Designing a minibinder against TraM

The target is the relaxosome protein TraM from Enterobacterales: MPRQNVYMKQKTLDGIRQLVDERLAEGATPADVNMSSVCSELLETGLRVVQQLKKREQEEGKNDGLTDEELFRKRLLEECMKSRLTTQAILNCMFDLTEIKSDSRHNYHELISKFKQEIRESLLEFFPEKE

The starting design is an 80-residue minibinder: PPMSGRERRRERRRERMKQILLALLQALNEPLQELLEQLIQVIKAGGGDAPRQIARILRKVVEVKRAESRTLHGIMRAMQ

The two are predicted to dock like this:
Amino acid sequence: MPRQNVYMKQKTLDGIRQLVDERLAEGATPADVNMSSVCSELLETGLRVVQQLKKREQEEGKNDGLTDEELFRKRLLEECMKSRLTTQAILNCMFDLTEIKSDSRHNYHELISKFKQEIRESLLEFFPEKE
Amino acid sequence: PPMSGRERRRERRRERMKQILLALLQALNEPLQELLEQLIQVIKAGGGDAPRQIARILRKVVEVKRAESRTLHGIMRAMQ
């Protein structure tokens, strides 16, 4: 695991320490939640956000006739549906444990394909055929 | 009536905040899907530590969902 020393503002350091303390109070263990693991999580999340913003800038002009506000609402709905469908699949895993053991690899990829189809169908209801 | 320069700067900052929060929401869905894959793998493997591993994964799912809720509230405020 690589290590890198970095400078932080005191306010940032204090905020991260508070987050660690809150998670420990909620029942996390120090082996799983500490300054190192929380910093790594925050850096990973921040990096993903920056990469997403760069990707959207590179794809500028691919809105196919939607206004900026329409595109924002479409993407918001899409992400909310992804979250709901993924969470439902997680819950369903807890109901069907023995069936998943027999064919879980196929079911995972099939689930993702079904999510994409449900998302597309719902998006068409609010953003009909412009492409 | 035309917007003042101060009002235009506030509107641009609000719009940028909306875009950052949407990107955060999208970024949060990636770990959520990774947790689903991990859950399926733990269930399929069925080792003696599976109940503890499942509980650990589900606690992380709750953390992601809480972050999503905070992000959505921020988006709703920015859309006003």

The site is largely helical. The binder's first helix runs past TraM's basic R48 and R56, its acidic E79, and a mostly nonpolar stretch from T86 to L97. The second helix meets TraM's F72, L76, I90 and M94 and hydrogen-bonds to its S83 and T87. All structures and changes in binding described here are computed, and none has been checked by experiment. Substitutions always refer to the binder, and each variant is built from and compared with the best design so far.

1. What happens with E30M, which replaces a glutamate salt-bridged to TraM's R48? The modelled interface holds about level, and the starting design stays. Methionine rests against the same arginine, so nonpolar contact may make up for the lost charge pair.

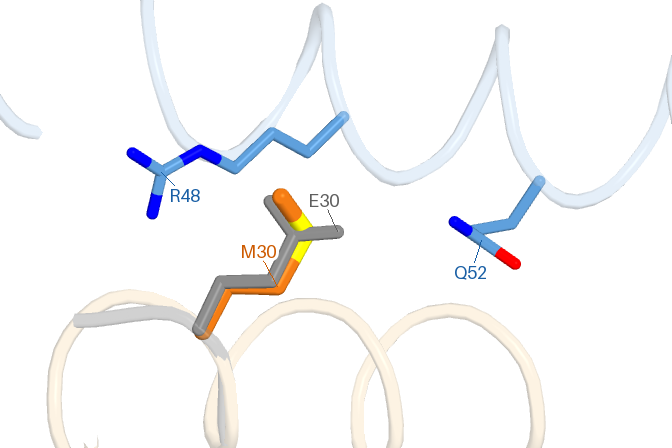
E30M beside TraM's R48 and Q52, with the old side chain gray, the new one orange and target residues blue. Each close-up shows one of several predicted models, with close polar atoms joined by dashes; only those that persist from model to model count as bonds in the text.

2. How does L32T + K44Y + K65S fare? Binder L32 touches TraM's S83 and T86, K65 hydrogen-bonds to TraM's S83 and T87, and K44 has no steady partner. The modelled interface deteriorates sharply. No reliable binding arrangement emerges, perhaps because two contacting side chains shrink at once.

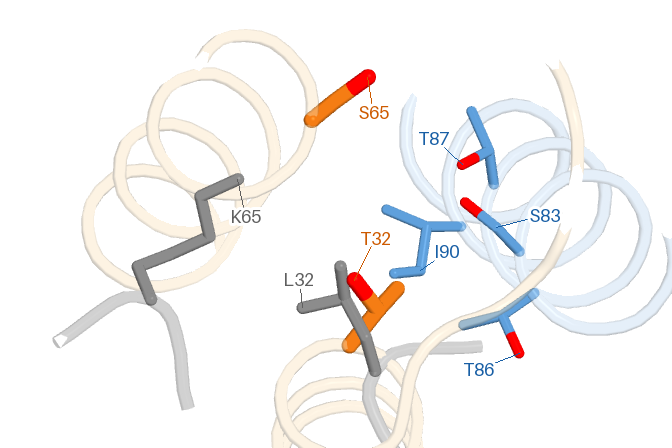
L32T and K65S near TraM's S83, T86, T87 and I90.

3. What does K44R do, at a position without lasting target contact? The modelled interface is essentially unchanged. Arginine keeps the positive charge and likewise finds no steady partner, which probably explains the indifference.

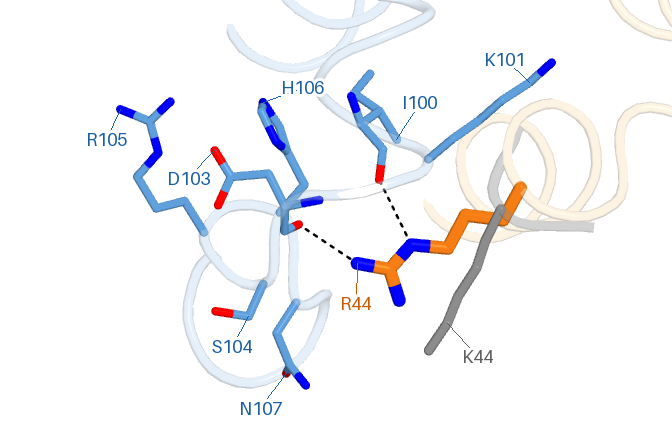
K44R with TraM's I100, K101 and D103 through N107.

4. What follows from A27D, where alanine lies against TraM's R48? The modelled interface is about as good as before. Aspartate forms a salt bridge with that arginine, but binder E30 and E34 lose theirs. The new acid seems to take over a partner that was already engaged.

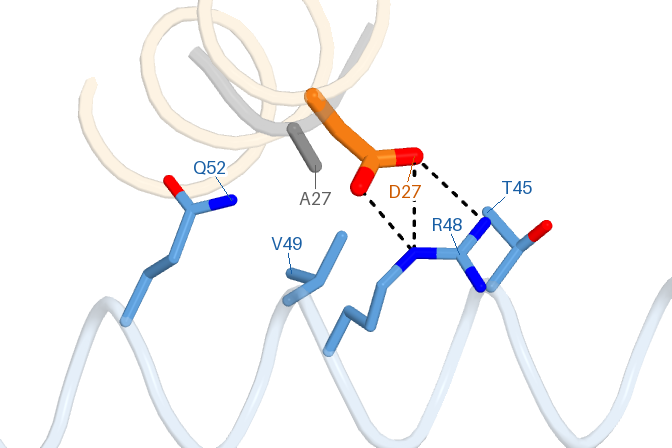
A27D among TraM's T45, R48, V49 and Q52.

5. What comes of A23F + L24Y? Both original residues touch TraM's V49, and the alanine also meets its L53. The modelled interface deteriorates, and the binder cannot be placed with confidence. Two aromatic rings may be too bulky against this target helix.

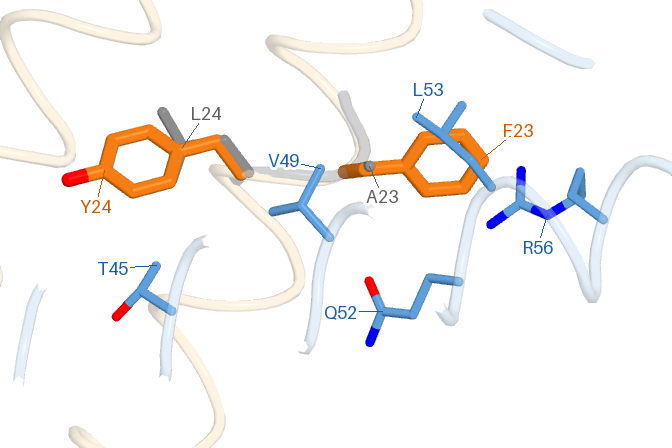
A23F + L24Y near TraM's V49, Q52 and L53.

6. How does the design respond to L22S + P31I? Binder L22 contacts TraM's R56, F72, R75 and L76, while P31 only grazes TraM's R48. The modelled interface improves greatly, and both substitutions are carried forward. Serine hydrogen-bonds to TraM's R56 and still touches F72, while isoleucine settles against TraM's T45 and R48. Proline lacks the backbone hydrogen that a helix uses for bonding, so replacing it plausibly steadies the first helix, although neither substitution is tested alone.

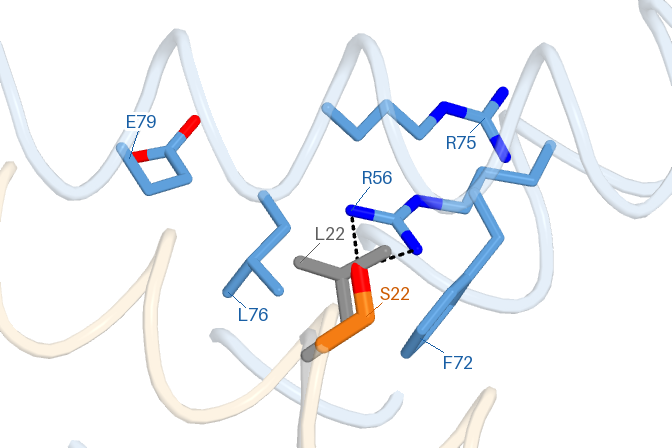
L22S among TraM's R56, F72, R75, L76 and E79.

7. What about S22L + Q26E? Both current residues hydrogen-bond to TraM's R56; the serine also meets its F72, and the glutamine its Q52 and E79. The modelled interface stays about level, so neither is kept. Leucine regains contact with TraM's R75, and glutamate pairs with TraM's R56 but sits near the like-charged E79. This hints that serine was not essential to the previous gain.

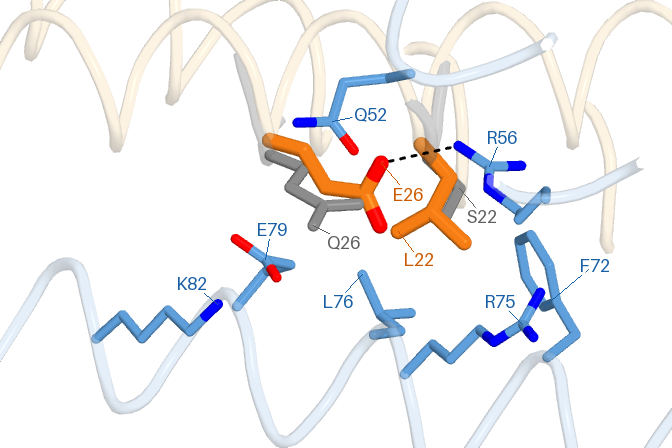
S22L + Q26E with TraM's Q52, R56, F72 and E79.

8. Where does Q26I + R52P lead? Binder Q26 hydrogen-bonds to TraM's Q52 and R56, and binder R52 forms a salt bridge with TraM's D32. There is little net change in the modelled interface. Those polar links vanish, but isoleucine still lies against TraM's Q52 and E79. New contacts from binder H73 and M76 to TraM's F126 may help offset the losses.

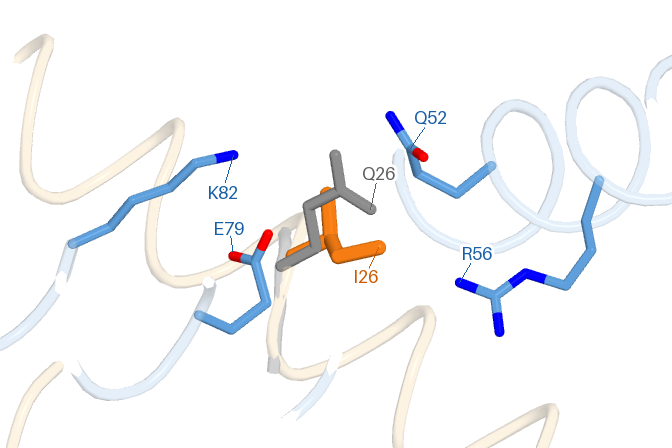
Q26I beside TraM's Q52, R56, E79 and K82.

9. What is the effect of A27Q + L36Y? The alanine touches TraM's R48, and the leucine nestles among its T86, A89 and I90. The modelled interface deteriorates. Glutamine adds contact with TraM's V49, but binder E30 loses its salt bridge to R48, and tyrosine fails to keep the contact with TraM's T86. Either crowding near the arginine or a poorly fitting ring could be responsible.

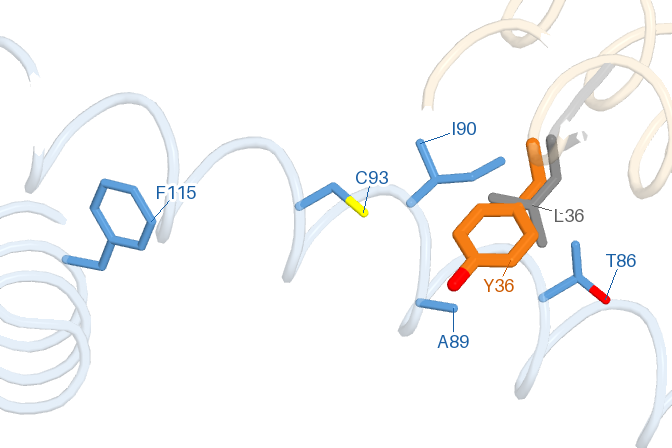
L36Y among TraM's T86, A89, I90 and C93.

10. How does I31Q + L36Y + R59Y compare? The isoleucine meets TraM's T45 and R48, the leucine its T86, A89 and I90, and the arginine its loop residues G27 and A28. Here too the modelled interface deteriorates. Glutamine hydrogen-bonds to TraM's T45, binder Y59 makes only glancing contacts, and Y36 again misses TraM's T86. Two setbacks sharing L36Y cast suspicion on it without isolating it.

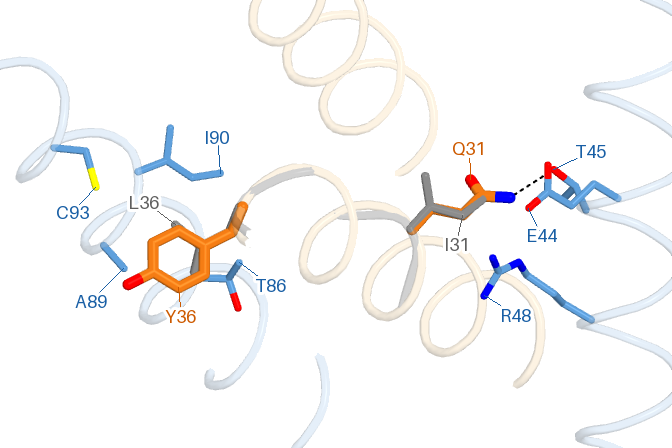
L36Y and I31Q near TraM's T45, R48, T86 and I90, with the old binder laid onto the new pose.

11. What happens with A27K + E34D, where the alanine touches TraM's R48 and the glutamate forms a salt bridge with it? The modelled interface deteriorates severely. Lysine lies against that arginine, the shorter aspartate has no steady partner, and binder I31 loses its contact with the arginine too. Adding a positive charge while withdrawing a negative one probably suits this basic spot badly.

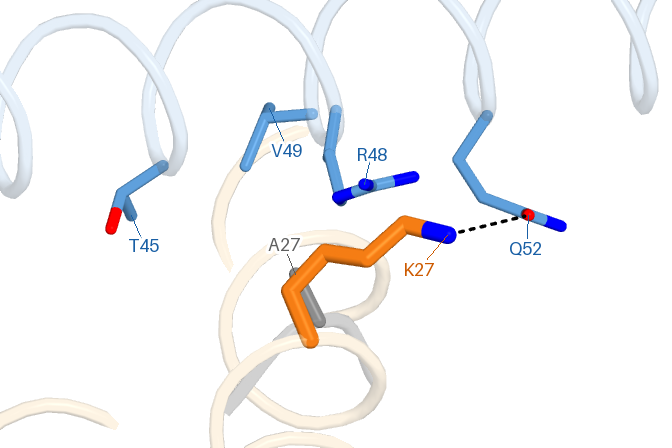
A27K beside TraM's T45, R48, V49 and Q52.

12. What does L32P + I43L bring? The leucine contacts TraM's T86 and I90, and the isoleucine its L97 and I100. A large deterioration of the modelled interface follows, leaving no trustworthy placement to inspect. Proline in mid-helix is a likelier cause than the mild exchange of isoleucine for leucine, though the two are not separated.

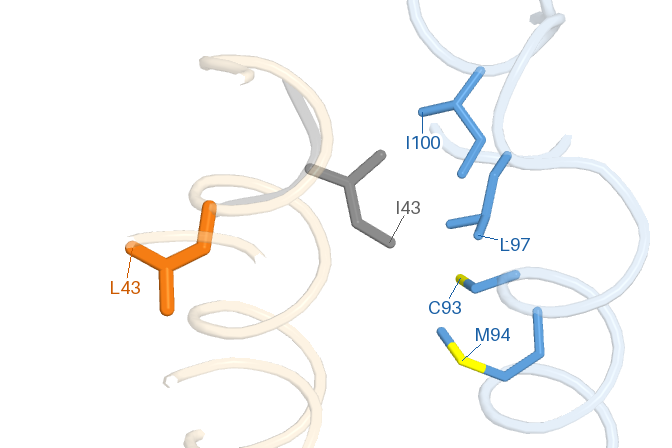
I43L near TraM's C93, M94, L97 and I100, with the variant laid onto the earlier design's pose.

13. How does E34N + L39W + R56H turn out? Binder E34 pairs with TraM's R48, L39 sits against TraM's I90, C93 and M94, and binder R56 touches TraM's D32. The modelled interface deteriorates. Histidine keeps the loop contact, but asparagine gives up the salt bridge, and tryptophan trades TraM's I90 for L97. Binder I54 also leaves TraM's M94, so both lost charge and excess bulk may contribute.

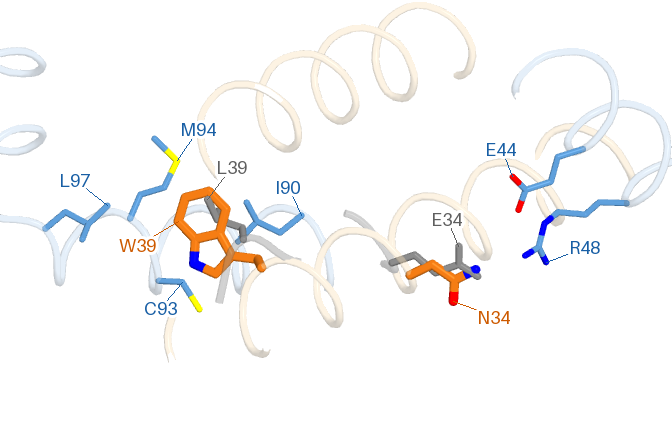
L39W and E34N with TraM's R48, I90, C93, M94 and L97.

14. What results from S22W + Q26R, which replaces two hydrogen-bond partners of TraM's R56? The modelled interface deteriorates. Tryptophan lies against TraM's R56, F72 and R75, and the new arginine hydrogen-bonds to its Q52 but comes close to its K55 and K82. Repulsion from those lysines is a plausible cost, possibly compounded by the large ring.

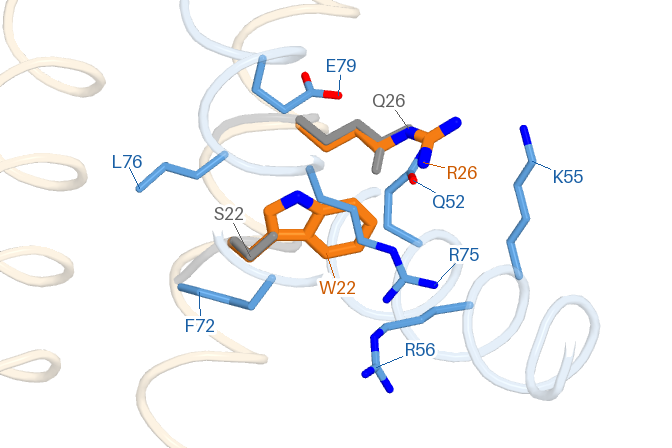
S22W + Q26R among TraM's Q52, K55, R56, F72 and R75.

15. What does E63Y + L72K + I75L do on the second helix? Binder E63 pairs with TraM's R23 but lies near its acidic E26; L72 skims TraM's L76 and C80; and I75 contacts TraM's F72 and L76. The modelled interface improves, and all three are carried forward. Tyrosine rests against TraM's R23, lysine brushes its C80 and S83, and leucine keeps only its F72. Relief of charge repulsion at position 63 may help, but the credit belongs to the set.

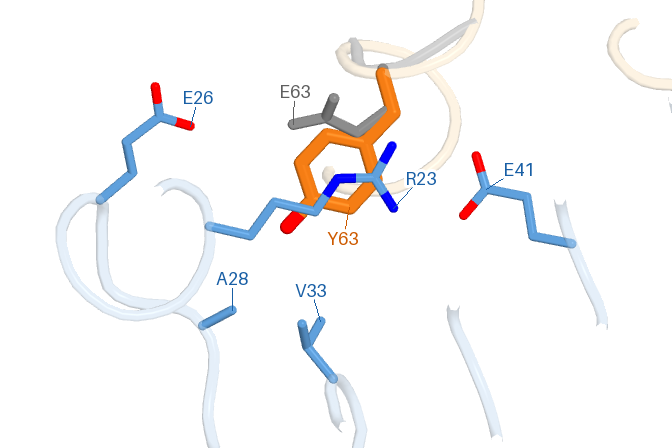
E63Y near TraM's R23, E26 and E41, with the old binder laid onto the new pose.

16. What comes of S22L + Y63E + R66E? The serine meets TraM's R56 and F72, the tyrosine touches its R23, and the arginine forms a salt bridge with its E26. The modelled interface deteriorates. Leucine recovers its original contacts, but binder E63 sits near TraM's acidic E41, and E66 has no steady partner. Since leucine at 22 is tolerated in variant 7, the added acids are the likelier burden.

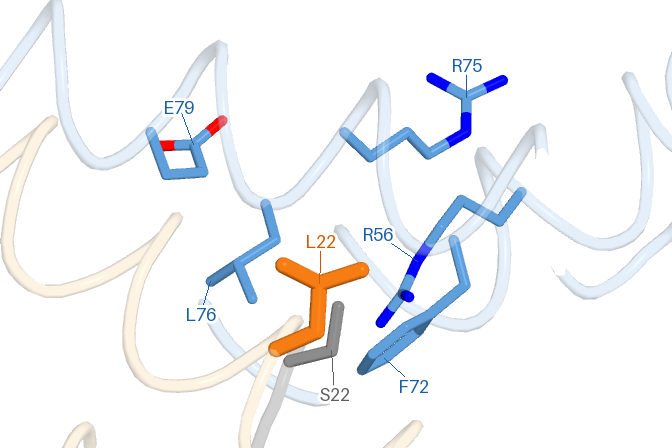
S22L among TraM's R56, F72, R75 and L76.

17. How does L32Q + Q33H + Y63D fare? The leucine contacts TraM's T86 and I90, the glutamine its T86, and the tyrosine its R23. The modelled interface deteriorates greatly. Binder Q32 and H33 only skim the target, and D63 has no lasting contact. Every variant replacing L32 has fared very poorly, which suggests a need for its nonpolar side chain, although other substitutions always come along.

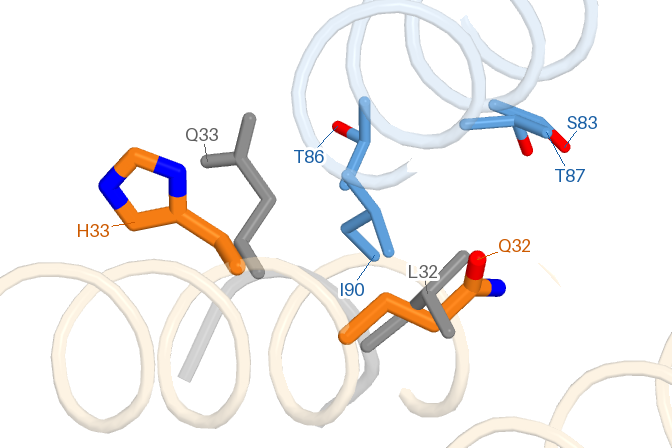
L32Q and Q33H beside TraM's S83, T86, T87 and I90.

18. What about I31T + S69M, where the isoleucine touches TraM's R48 and the serine has no steady partner? The modelled interface remains comparable, and neither is kept. Threonine hydrogen-bonds to the arginine, while methionine stays unengaged. A polar contact can apparently stand in for a nonpolar one at position 31.

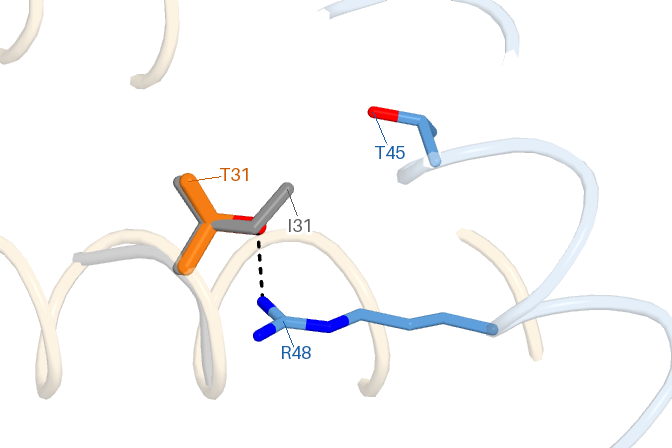
I31T beside TraM's T45 and R48.

19. What follows from L75I, which changes a leucine touching TraM's F72 back to isoleucine? The modelled interface improves, and the substitution is kept. Isoleucine contacts TraM's L76 instead, binder K72 gains a hydrogen bond to TraM's S83, and binder K65 adds packing against TraM's T87. Branching nearer the backbone may seat the second helix better. This also suggests that variant 15 gained despite I75L.

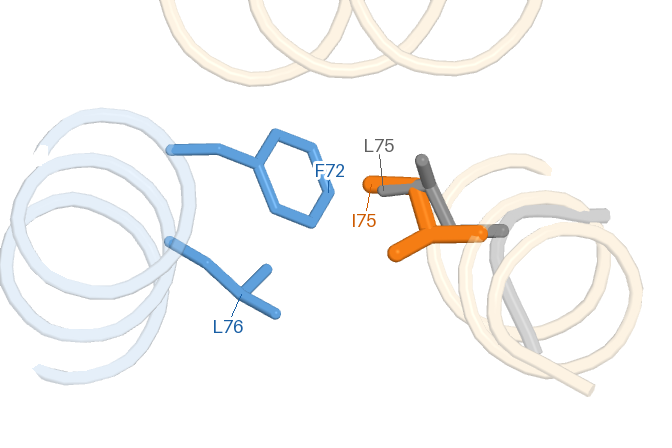
L75I beside TraM's F72 and L76.

The best design overall is variant 19, which carries L22S + P31I + E63Y + L72K and has a greatly improved modelled interface relative to the start: PPMSGRERRRERRRERMKQILSALLQALNEILQELLEQLIQVIKAGGGDAPRQIARILRKVVYVKRAESRTKHGIMRAMQ

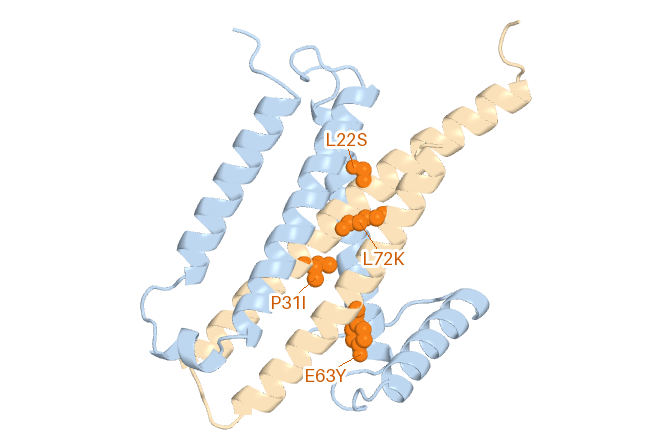
The whole final complex, with TraM pale blue, the binder pale orange and side chains that differ from the start as orange spheres.

The predictions favor a binder that lays medium-sized aliphatic side chains along TraM's stretch from T86 to I100, using L32, L36, L39 and I43. Isoleucine at binder position 75, against TraM's L76, is preferred to leucine, the only gain traced to a single substitution. Around these nonpolar contacts, the favored design keeps polar partners: binder E34 for TraM's R48, binder K65, E68 and K72 for TraM's S83, and binder R66 for TraM's E26. Tyrosine at 63, against TraM's R23, appears preferable to an acid.

Other binder positions look more forgiving. In the combinations tried, 22 accepts serine or leucine, 26 glutamine, glutamate or isoleucine, 27 alanine or aspartate, 30 glutamate or methionine, and 31 isoleucine or threonine. The predictions disfavor proline in the middle of the first helix, polar replacements for L32, shorter side chains at 34, positive charge at 26 or 27, and large aromatic rings at 22 to 24, 36 or 39. These cautions come from grouped substitutions, so each is an inference about its position.